User: How does this starting nanobody sit on its target, a phosphotyrosine protein phosphatase I domain-containing protein?

Target: MNVLFVCSRNQWRSPTAEQVFRRYSTLAVRSAGTSRNARKSVSHDLLQWADVICVMEHKHKNRLMAEYRRIIENKPLYVLDIPDDYRYMDPALVQLLEELVPEKLGITG

Starting design: QLQLVESGGGLVQAGGSMRLSCAASRNDKLDPWGWHRQAPGKQRELVAKIYNENTDYADSVKGRFTISRDNTKNTVYLQMNSLKVEDTAVYYCAALTLKLMKEYWGQGTQVTVSS

Computed backbone of the complex, before any changes:
């Protein structure tokens, strides 16, 4: 199962999610940002690759739907509601991801 | 607890075919599933995976191996065709319950391809 994590700049929240969930051998995980200035920006190919999309905030969902609706309208997309308050691998961020991501992925199954 | 049991391994000549099976002891809505292998002296590698009806394969097996599943039997299969000596490995089945985020592994089945 291919999981894509999305935030704005792909510096802190979505790369942390990628690192945390990489341990599951039956998952493939990637991360990207909605900003043109992101470390890795969202693309048509990344969105097509994804089976499930997890975004950090509603603004990320709105940005993706505005630009990529046809690719993502039939894909599971979840908003984690994780604010931009964390650096990479912050223990509090890791704890939130370990609680919220499984909850959302369990809805998919 | 839930167990994954592999079967169908053994000895086969190069160019031959073999089908591996992986059966779950319970219906815990396992999806995704994957086949991995570990050759002597090498790291474990992904061979094939299935999520819903979406499949993916390692480049080394594309066109030769096919993953499939039977949801009525809680079983996945790996059909291996045009076998090569380099396909010799212990083959492991893995599956995930998304609801619990719990990953299960089989004990492995040996596949030996002789020239």
């Amino acid at each position: 199962m291919n999981v894509l994590f999305v935030c704005s700049r792909n510096q802190w929240r979505s790369p942390t999610a990628e690192q945390v969930f990489r341990r599951y051998s039956t998952l493939a995980v990637r991360s990207a940002g909605t900003s043109r200035n992101a470390r890795k920006s969202v693309s048509h190919d990344l969105l097509q690759w994804a089976d499930v999309i997890c975004v950090m905030e509603h603004k990320h969902k709105n940005r993706l739907m505005a630009e990529y609706r046809r690719i993502i309208e039939n894909k599971p997309l979840y908003v984690l509601d994780i604010p931009d308050d964390y650096r990479y691998m912050d223990p509090a961020l890791v704890q939130l991801l370990e609680e919220l991501v499984p909850e959302k992925l369990g809805i998919t199954g | 607890q839930l167990q994954l049991v592999e079967s169908g391994g053994g000895l086969v000549q190069a160019g031959g075919s073999m089908r591996l099976s992986c059966a779950a002891s319970r219906n815990d809505k396992l999806d995704p599933w994957g086949w991995h292998r570990q050759a002597p002296g090498k790291q474990r590698e992904l061979v094939a995976k299935i999520y819903n009806e979406n499949t993916d394969y390692a480049d080394s097996v594309k066109g030769r191996f096919t993953i499939s599943r039977d949801n009525t039997k809680n079983t996945v299969y790996l059909q291996m065709n045009s076998l090569k000596v380099e396909d010799t490995a212990v083959y492991y089945c893995a599956a995930l319950t998304l609801k619990l985020m719990k990953e299960y592994w089989g004990q492995g089945t040996q596949v030996t391809v002789s020239s």

Advisor: The structures and effects described here are a model's predictions, plausible but unverified by measurement. Numbering is sequential along each chain, with no antibody scheme.

In the binder's CDR3, Leu96, Leu98 and Met101 cover a largely hydrophobic patch of target Met1, Phe21, Tyr24, Leu27, Pro102 and Leu105. Binder Glu103 hydrogen-bonds to the target loop at Ser25 and Thr26, while framework His36 and Trp105 rest against that serine. CDR1's Pro32 meets target Met1 and Thr26. In CDR2, Tyr51 lies against target Met1 and Asp51, and Lys49 and Asn54 hydrogen-bond to target Asn2 and Asp51, respectively. This design is the baseline.

User: Would you expect Y51W to loosen this binder's hold on the target?

Advisor: Yes, the predicted hold loosens. Tyrosine sits against target Met1 and Asp51, whereas the tryptophan mutant has no reliable placement. The larger ring may be hard to accommodate in this particular design.

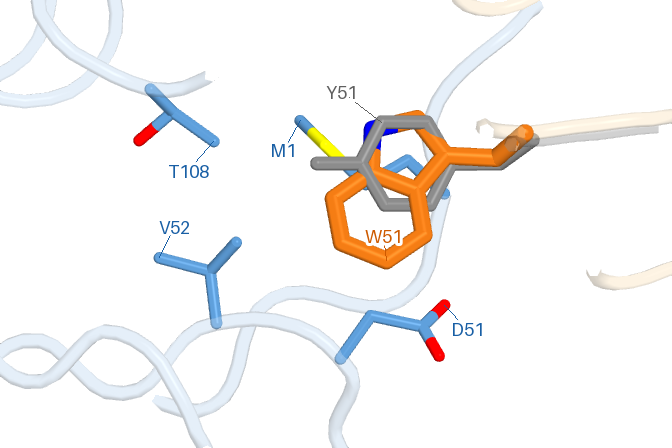
Y51W, with the old side chain gray, the new one orange, and target Met1, Asp51, Val52 and Thr108 blue. These views use one predicted model apiece and draw its polar contacts as dashes; the text follows the consensus of the predictions, so the two can differ.

User: Does binding get worse or better with Y51R?

Advisor: Much worse, the model predicts, with no convincing bound arrangement. Arginine could in principle pair with target Asp51, but that apparently cannot replace an aromatic ring against target Met1.

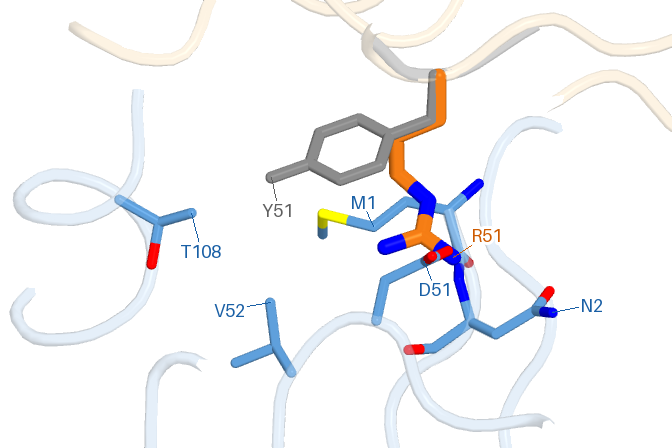
Y51R overlaid on the baseline pose, near target Met1, Asn2 and Asp51.

User: Is the effect of L96F, M101I and E103L together on affinity positive, negative, or null?

Advisor: Strongly negative, as computed. All three original residues touch target Tyr24, and leucine cannot make glutamate's hydrogen bonds to target Ser25 and Thr26. The mutant's placement is uncertain, and the loss cannot be assigned to one change.

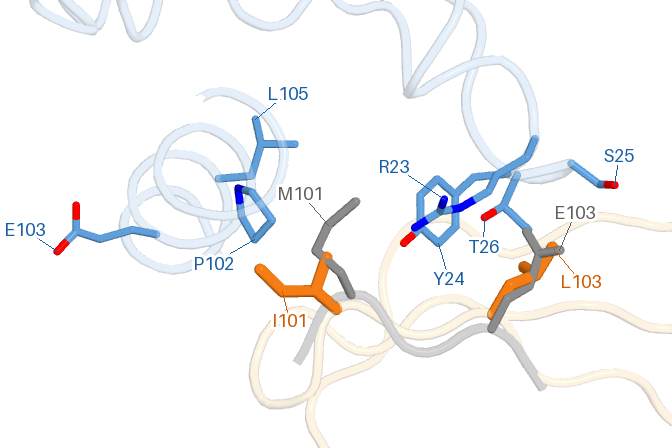
M101I and E103L overlaid on the baseline pose, near target Tyr24, Ser25, Thr26 and Pro102.

User: Should I expect E103D to leave binding intact, or change it?

Advisor: Expect a large change for the worse. Glutamate hydrogen-bonds to the backbone of target Ser25 and Thr26 and to the threonine's side chain. Aspartate keeps the charge but yields no dependable complex, suggesting that it is too short to reach them.

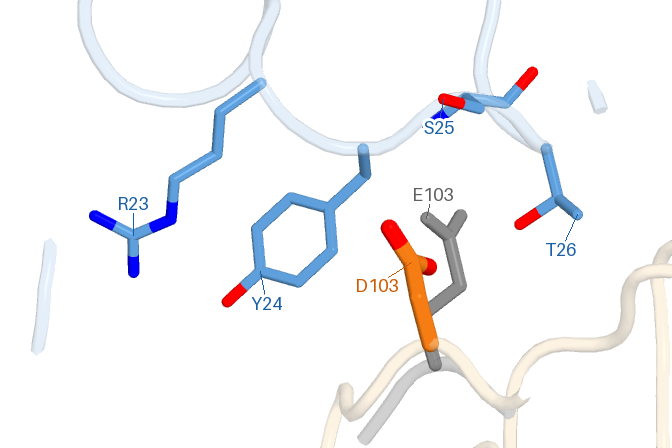
E103D overlaid on the baseline pose, near target Tyr24, Ser25 and Thr26.

User: Is Y51V likely to strengthen binding?

Advisor: No, it is predicted to weaken it greatly, leaving the binder's position unresolved. A short, branched valine probably cannot cover target Met1 and Asp51 as the tyrosine ring does.

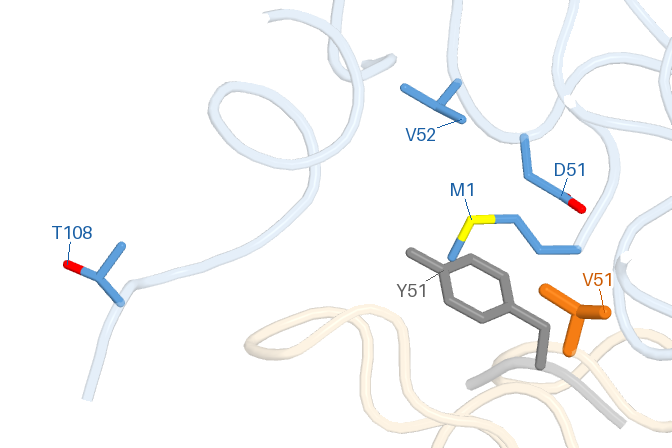
Y51V beside target Met1, Asp51, Val52 and Thr108.

User: Is the mutant with K49H, L98I and E103M a weaker or stronger partner?

Advisor: Far weaker, it appears from the model, which cannot place it reliably. The changes disturb lysine's hydrogen bond to target Asn2, leucine's fit against target Met1 and Leu105, and glutamate's bonds to the target loop. Any could contribute.

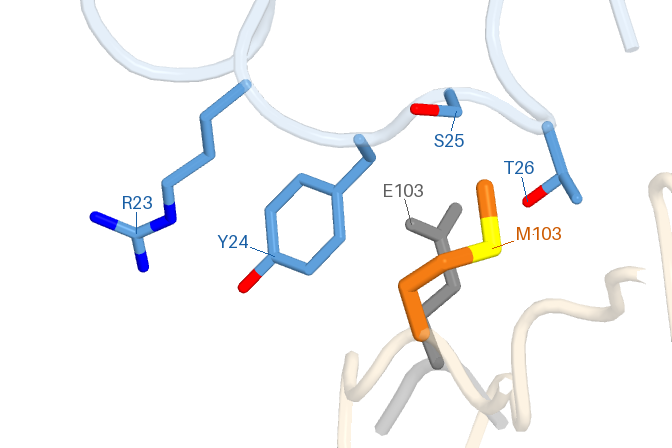
E103M overlaid on the baseline pose, near target Tyr24, Ser25 and Thr26.

User: Would you expect M101I alone to loosen the hold?

Advisor: Yes, the modelled hold loosens sharply. Methionine lies among target Phe21, Tyr24, Pro102 and Leu105, and its backbone hydrogen-bonds to that tyrosine. Isoleucine is also hydrophobic but gives no clear fit, so methionine's length and flexibility probably matter.

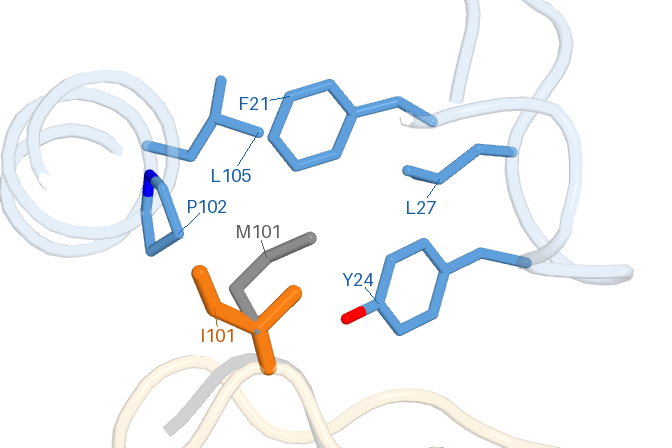
M101I overlaid on the baseline pose, near target Phe21, Tyr24, Pro102 and Leu105.

User: Does binding get worse or better with P32D, Y51F and K99R?

Advisor: Most likely neither, by the prediction, so the baseline stays. Aspartate keeps proline's contacts with target Met1 and Thr26 and adds a hydrogen bond to the Met1 backbone. Phenylalanine still meets target Met1 and Asp51, suggesting tyrosine's hydroxyl is dispensable. Arginine, like lysine, only grazes target Gly106. Opposing effects could also be cancelling.

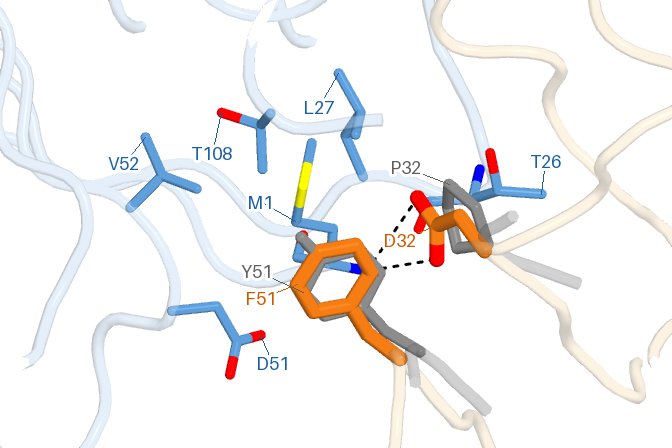
P32D and Y51F beside target Met1, Thr26 and Asp51.

User: Is the effect of P32M on affinity positive, negative, or null?

Advisor: Very negative in the model. Compact proline nestles against target Met1 and Thr26, while methionine leaves the complex poorly defined, perhaps because a long side chain crowds this spot.

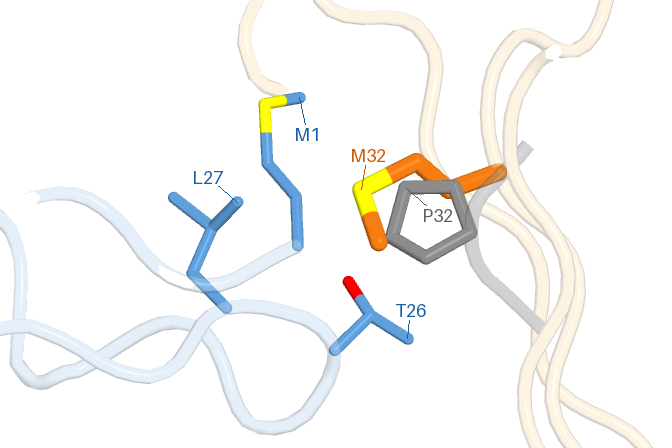
P32M beside target Met1, Thr26 and Leu27.

User: Should I expect Y51T, L96Y and E103D to leave binding intact?

Advisor: No, expect it to become much worse, with no trustworthy placement. Threonine removes the ring against target Met1, and tyrosine adds bulk where leucine meets target Tyr24 and Leu27. E103D is very damaging alone and could suffice to explain this.

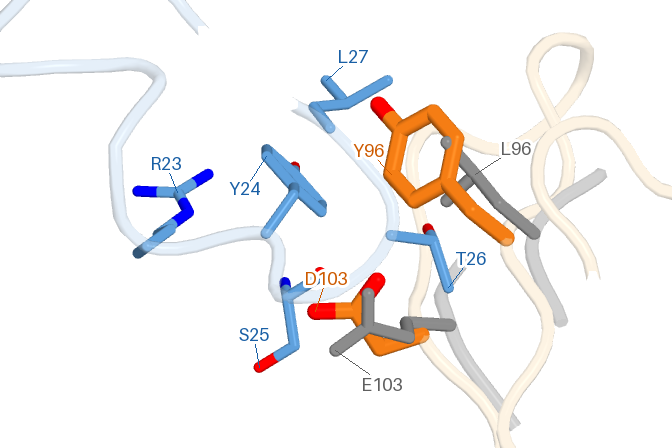
E103D and L96Y overlaid on the baseline pose, near target Tyr24, Ser25, Thr26 and Leu27.

User: Is P32R likely to strengthen binding?

Advisor: No, predicted binding weakens severely, and the new contacts cannot be established. Like methionine, arginine may be too long for proline's place against target Met1 and Thr26.

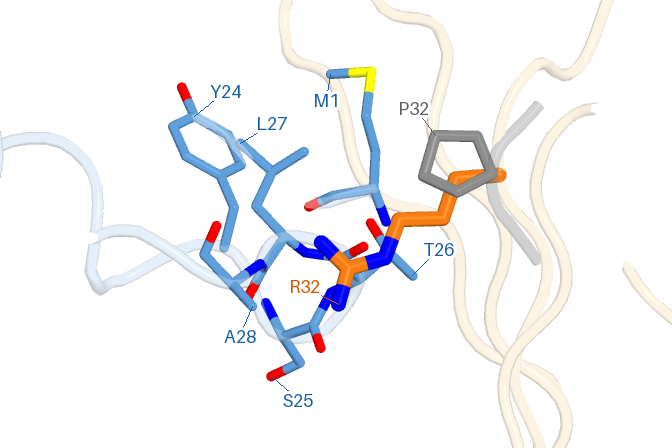
P32R overlaid on the baseline pose, near target Met1, Thr26 and Leu27.

User: Is the mutant with P32E, Y51R and E103R a weaker or stronger partner?

Advisor: Much weaker, as modelled, and its position is unclear. Y51R is already harmful alone, glutamate may crowd target Met1 and Thr26, and arginine at 103 cannot accept the hydrogen bonds the target loop offers. Their separate shares are unknown.

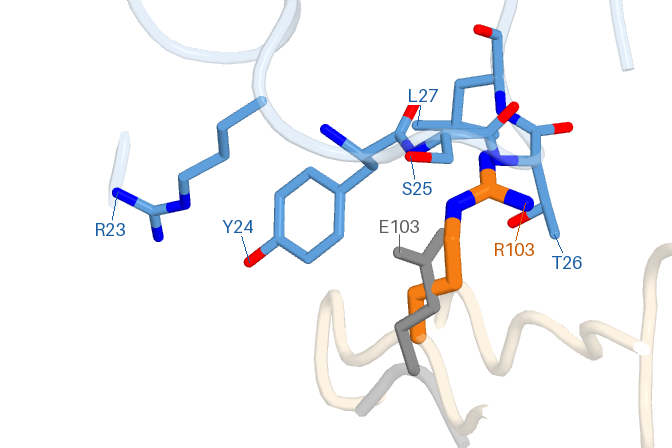
E103R overlaid on the baseline pose, near target Arg23, Tyr24, Ser25 and Thr26.

User: Would you expect P32V to loosen the hold?

Advisor: No, it is predicted to tighten it, and this mutant becomes the baseline. Valine touches target Met1 and Thr26 just as proline does, so the contacts do not explain the gain. It may help by staying compact while freeing the backbone from proline's ring.

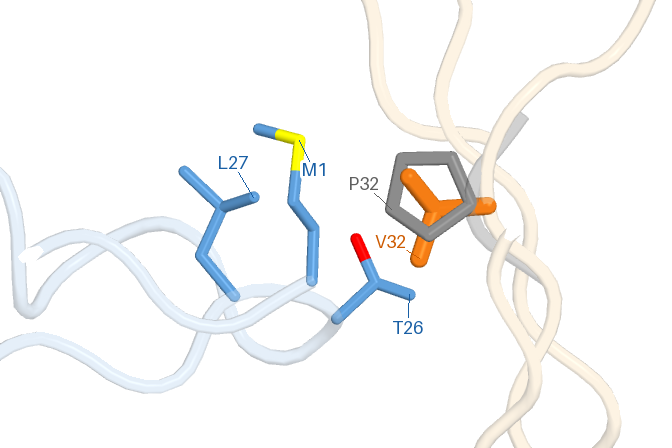
P32V beside target Met1, Thr26 and Leu27.

User: Does binding get worse or better on adding Y51W, N52R and L98F?

Advisor: Better, the model suggests, and all three join Val32 in the baseline. Tryptophan keeps target Met1 and Asp51, adds Val52 and Thr108, and hydrogen-bonds to the backbone of target Gly109. Where asparagine has no lasting contact, arginine touches target Thr108 and bonds to its backbone. Phenylalanine retains leucine's contacts with target Met1, Leu105 and Gly109 and adds Gly106, although binder Met101 loses target Leu105.

A broader grip on the end of the target chain may explain the gain, but no single change can be credited. Since Y51W alone hurts the starting design, its effect may depend on its neighbours.

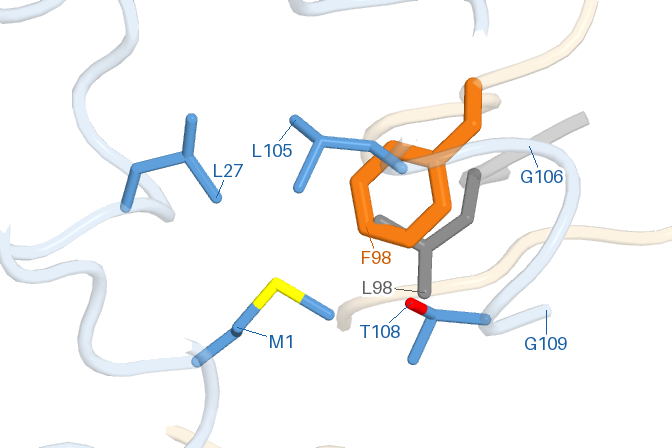
L98F beside target Met1, Leu105, Gly106 and Gly109.

User: Is the effect of R52Y, L96F and F98S on affinity positive, negative, or null?

Advisor: Heavily negative, by prediction, with no credible arrangement. The mutant gives up the arginine bonded to target Thr108, adds bulk against target Tyr24 and Leu27, and removes the ring covering target Met1 and Leu105. Which matters most is unresolved.

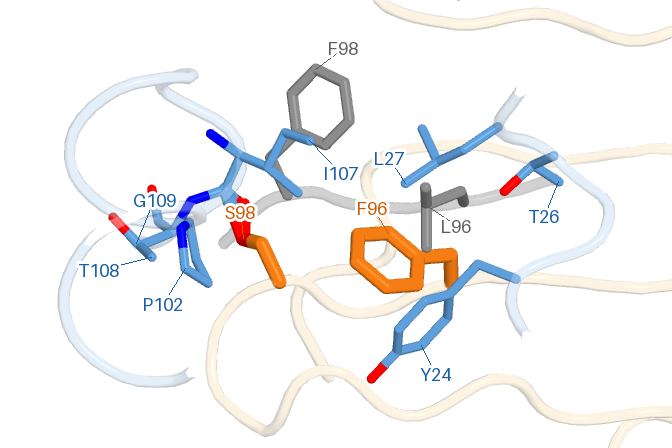
F98S and L96F with target Tyr24, Leu27, Thr108 and Gly109.

User: Should I expect F98N to leave binding intact, or change it?

Advisor: Expect it to worsen greatly. Phenylalanine lies against target Met1, Leu105 and Gly109, whereas the asparagine mutant has no well-defined position. A small polar amide probably suits this greasy patch poorly.

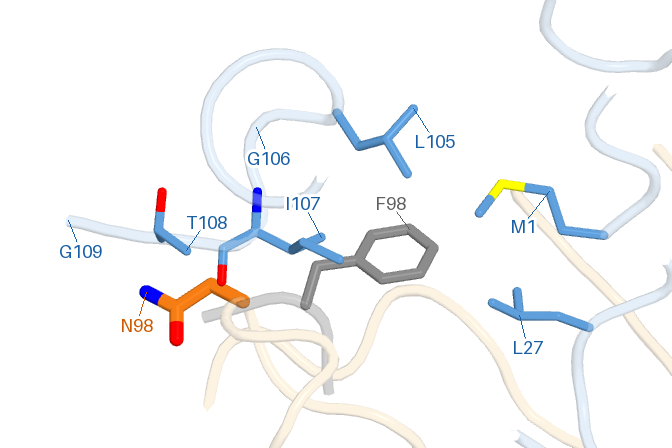
F98N beside target Met1, Leu105 and Gly109.

User: Is D31N likely to strengthen binding?

Advisor: Yes, the prediction favors it, and it joins the baseline. Both residues touch target Gly109 from CDR1. Elsewhere, binder Met101 regains target Leu105, and binder Trp51 loses target Val52. Removing a negative charge near the target chain's terminal carboxylate may help, though the contacts do not settle the cause.

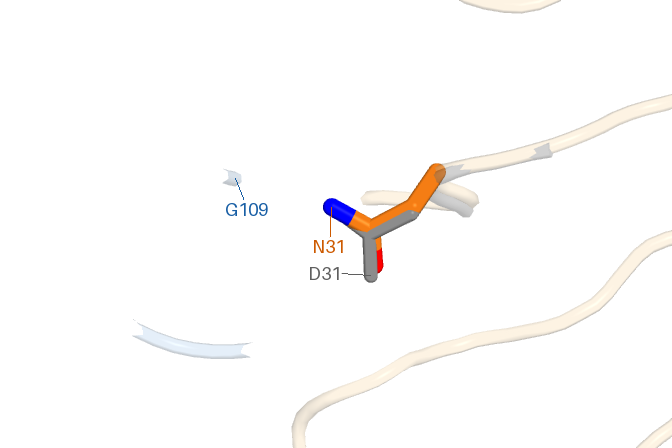
D31N beside target Gly109.

User: Is the T97I mutant a weaker or stronger partner?

Advisor: Weaker, it appears from the model, so threonine stays. Neither side chain at this CDR3 position consistently touches the target, so contacts offer no explanation. An effect on loop shape is possible.

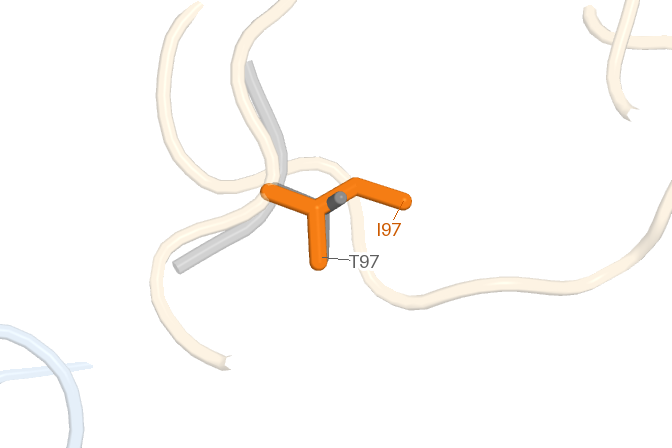
T97I, with no target residue near enough to be drawn.

User: Would you expect F98R to loosen the hold?

Advisor: Yes, the computed hold loosens drastically, leaving no reliable complex. Arginine is large but charged, which suggests that phenylalanine's place against target Met1, Leu105 and Gly109 calls for a nonpolar surface rather than bulk alone.

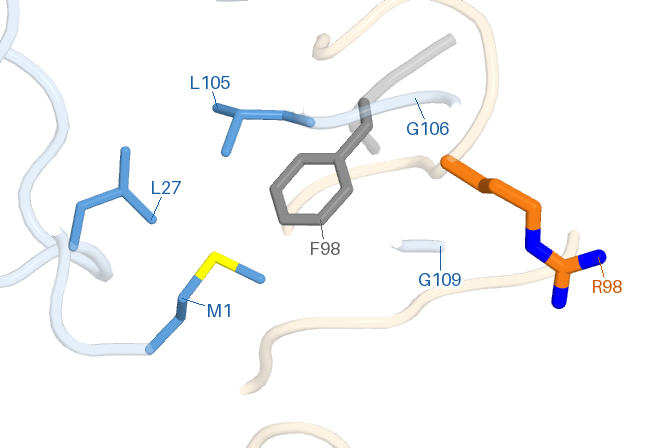
F98R overlaid on the baseline pose, near target Met1, Leu105 and Gly109.

User: Which design comes out best overall?

Advisor: The one carrying D31N, P32V, Y51W, N52R and L98F. It is predicted to bind far better than the start, with moderate confidence in its interface.

Final design: QLQLVESGGGLVQAGGSMRLSCAASRNDKLNVWGWHRQAPGKQRELVAKIWRENTDYADSVKGRFTISRDNTKNTVYLQMNSLKVEDTAVYYCAALTFKLMKEYWGQGTQVTVSS

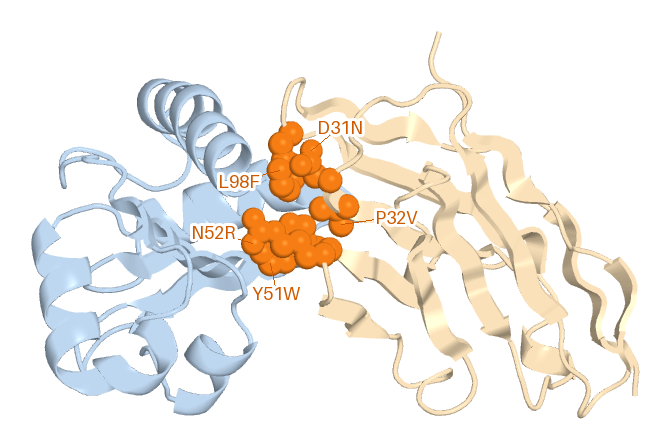
The final complex, with the target pale blue, the binder pale orange, and side chains that differ from the start as orange spheres.

User: What does this target want from a binder?

Advisor: The predictions favor a hydrophobic CDR3 beside a polar anchor. Binder Phe98 covers target Met1 and Leu105, flexible Met101 fits against target Tyr24, Pro102 and Leu105, and Glu103 has the reach to hydrogen-bond to target Ser25 and Thr26. In CDR1, they favor compact Val32 and neutral Asn31. In CDR2, they favor an aromatic ring at 51, with Trp51 and Arg52 bonding to the backbone at the target's end, a pair supported only alongside Val32 and Phe98. Binder His36, Lys49, Asn54, Leu96 and Trp105 keep their contacts, though no mutant isolates their roles.

The predictions argue against long side chains at binder position 32, losing the ring at 51, polar or charged residues at 98, isoleucine at 97 or 101, and shortening Glu103 even with its charge kept.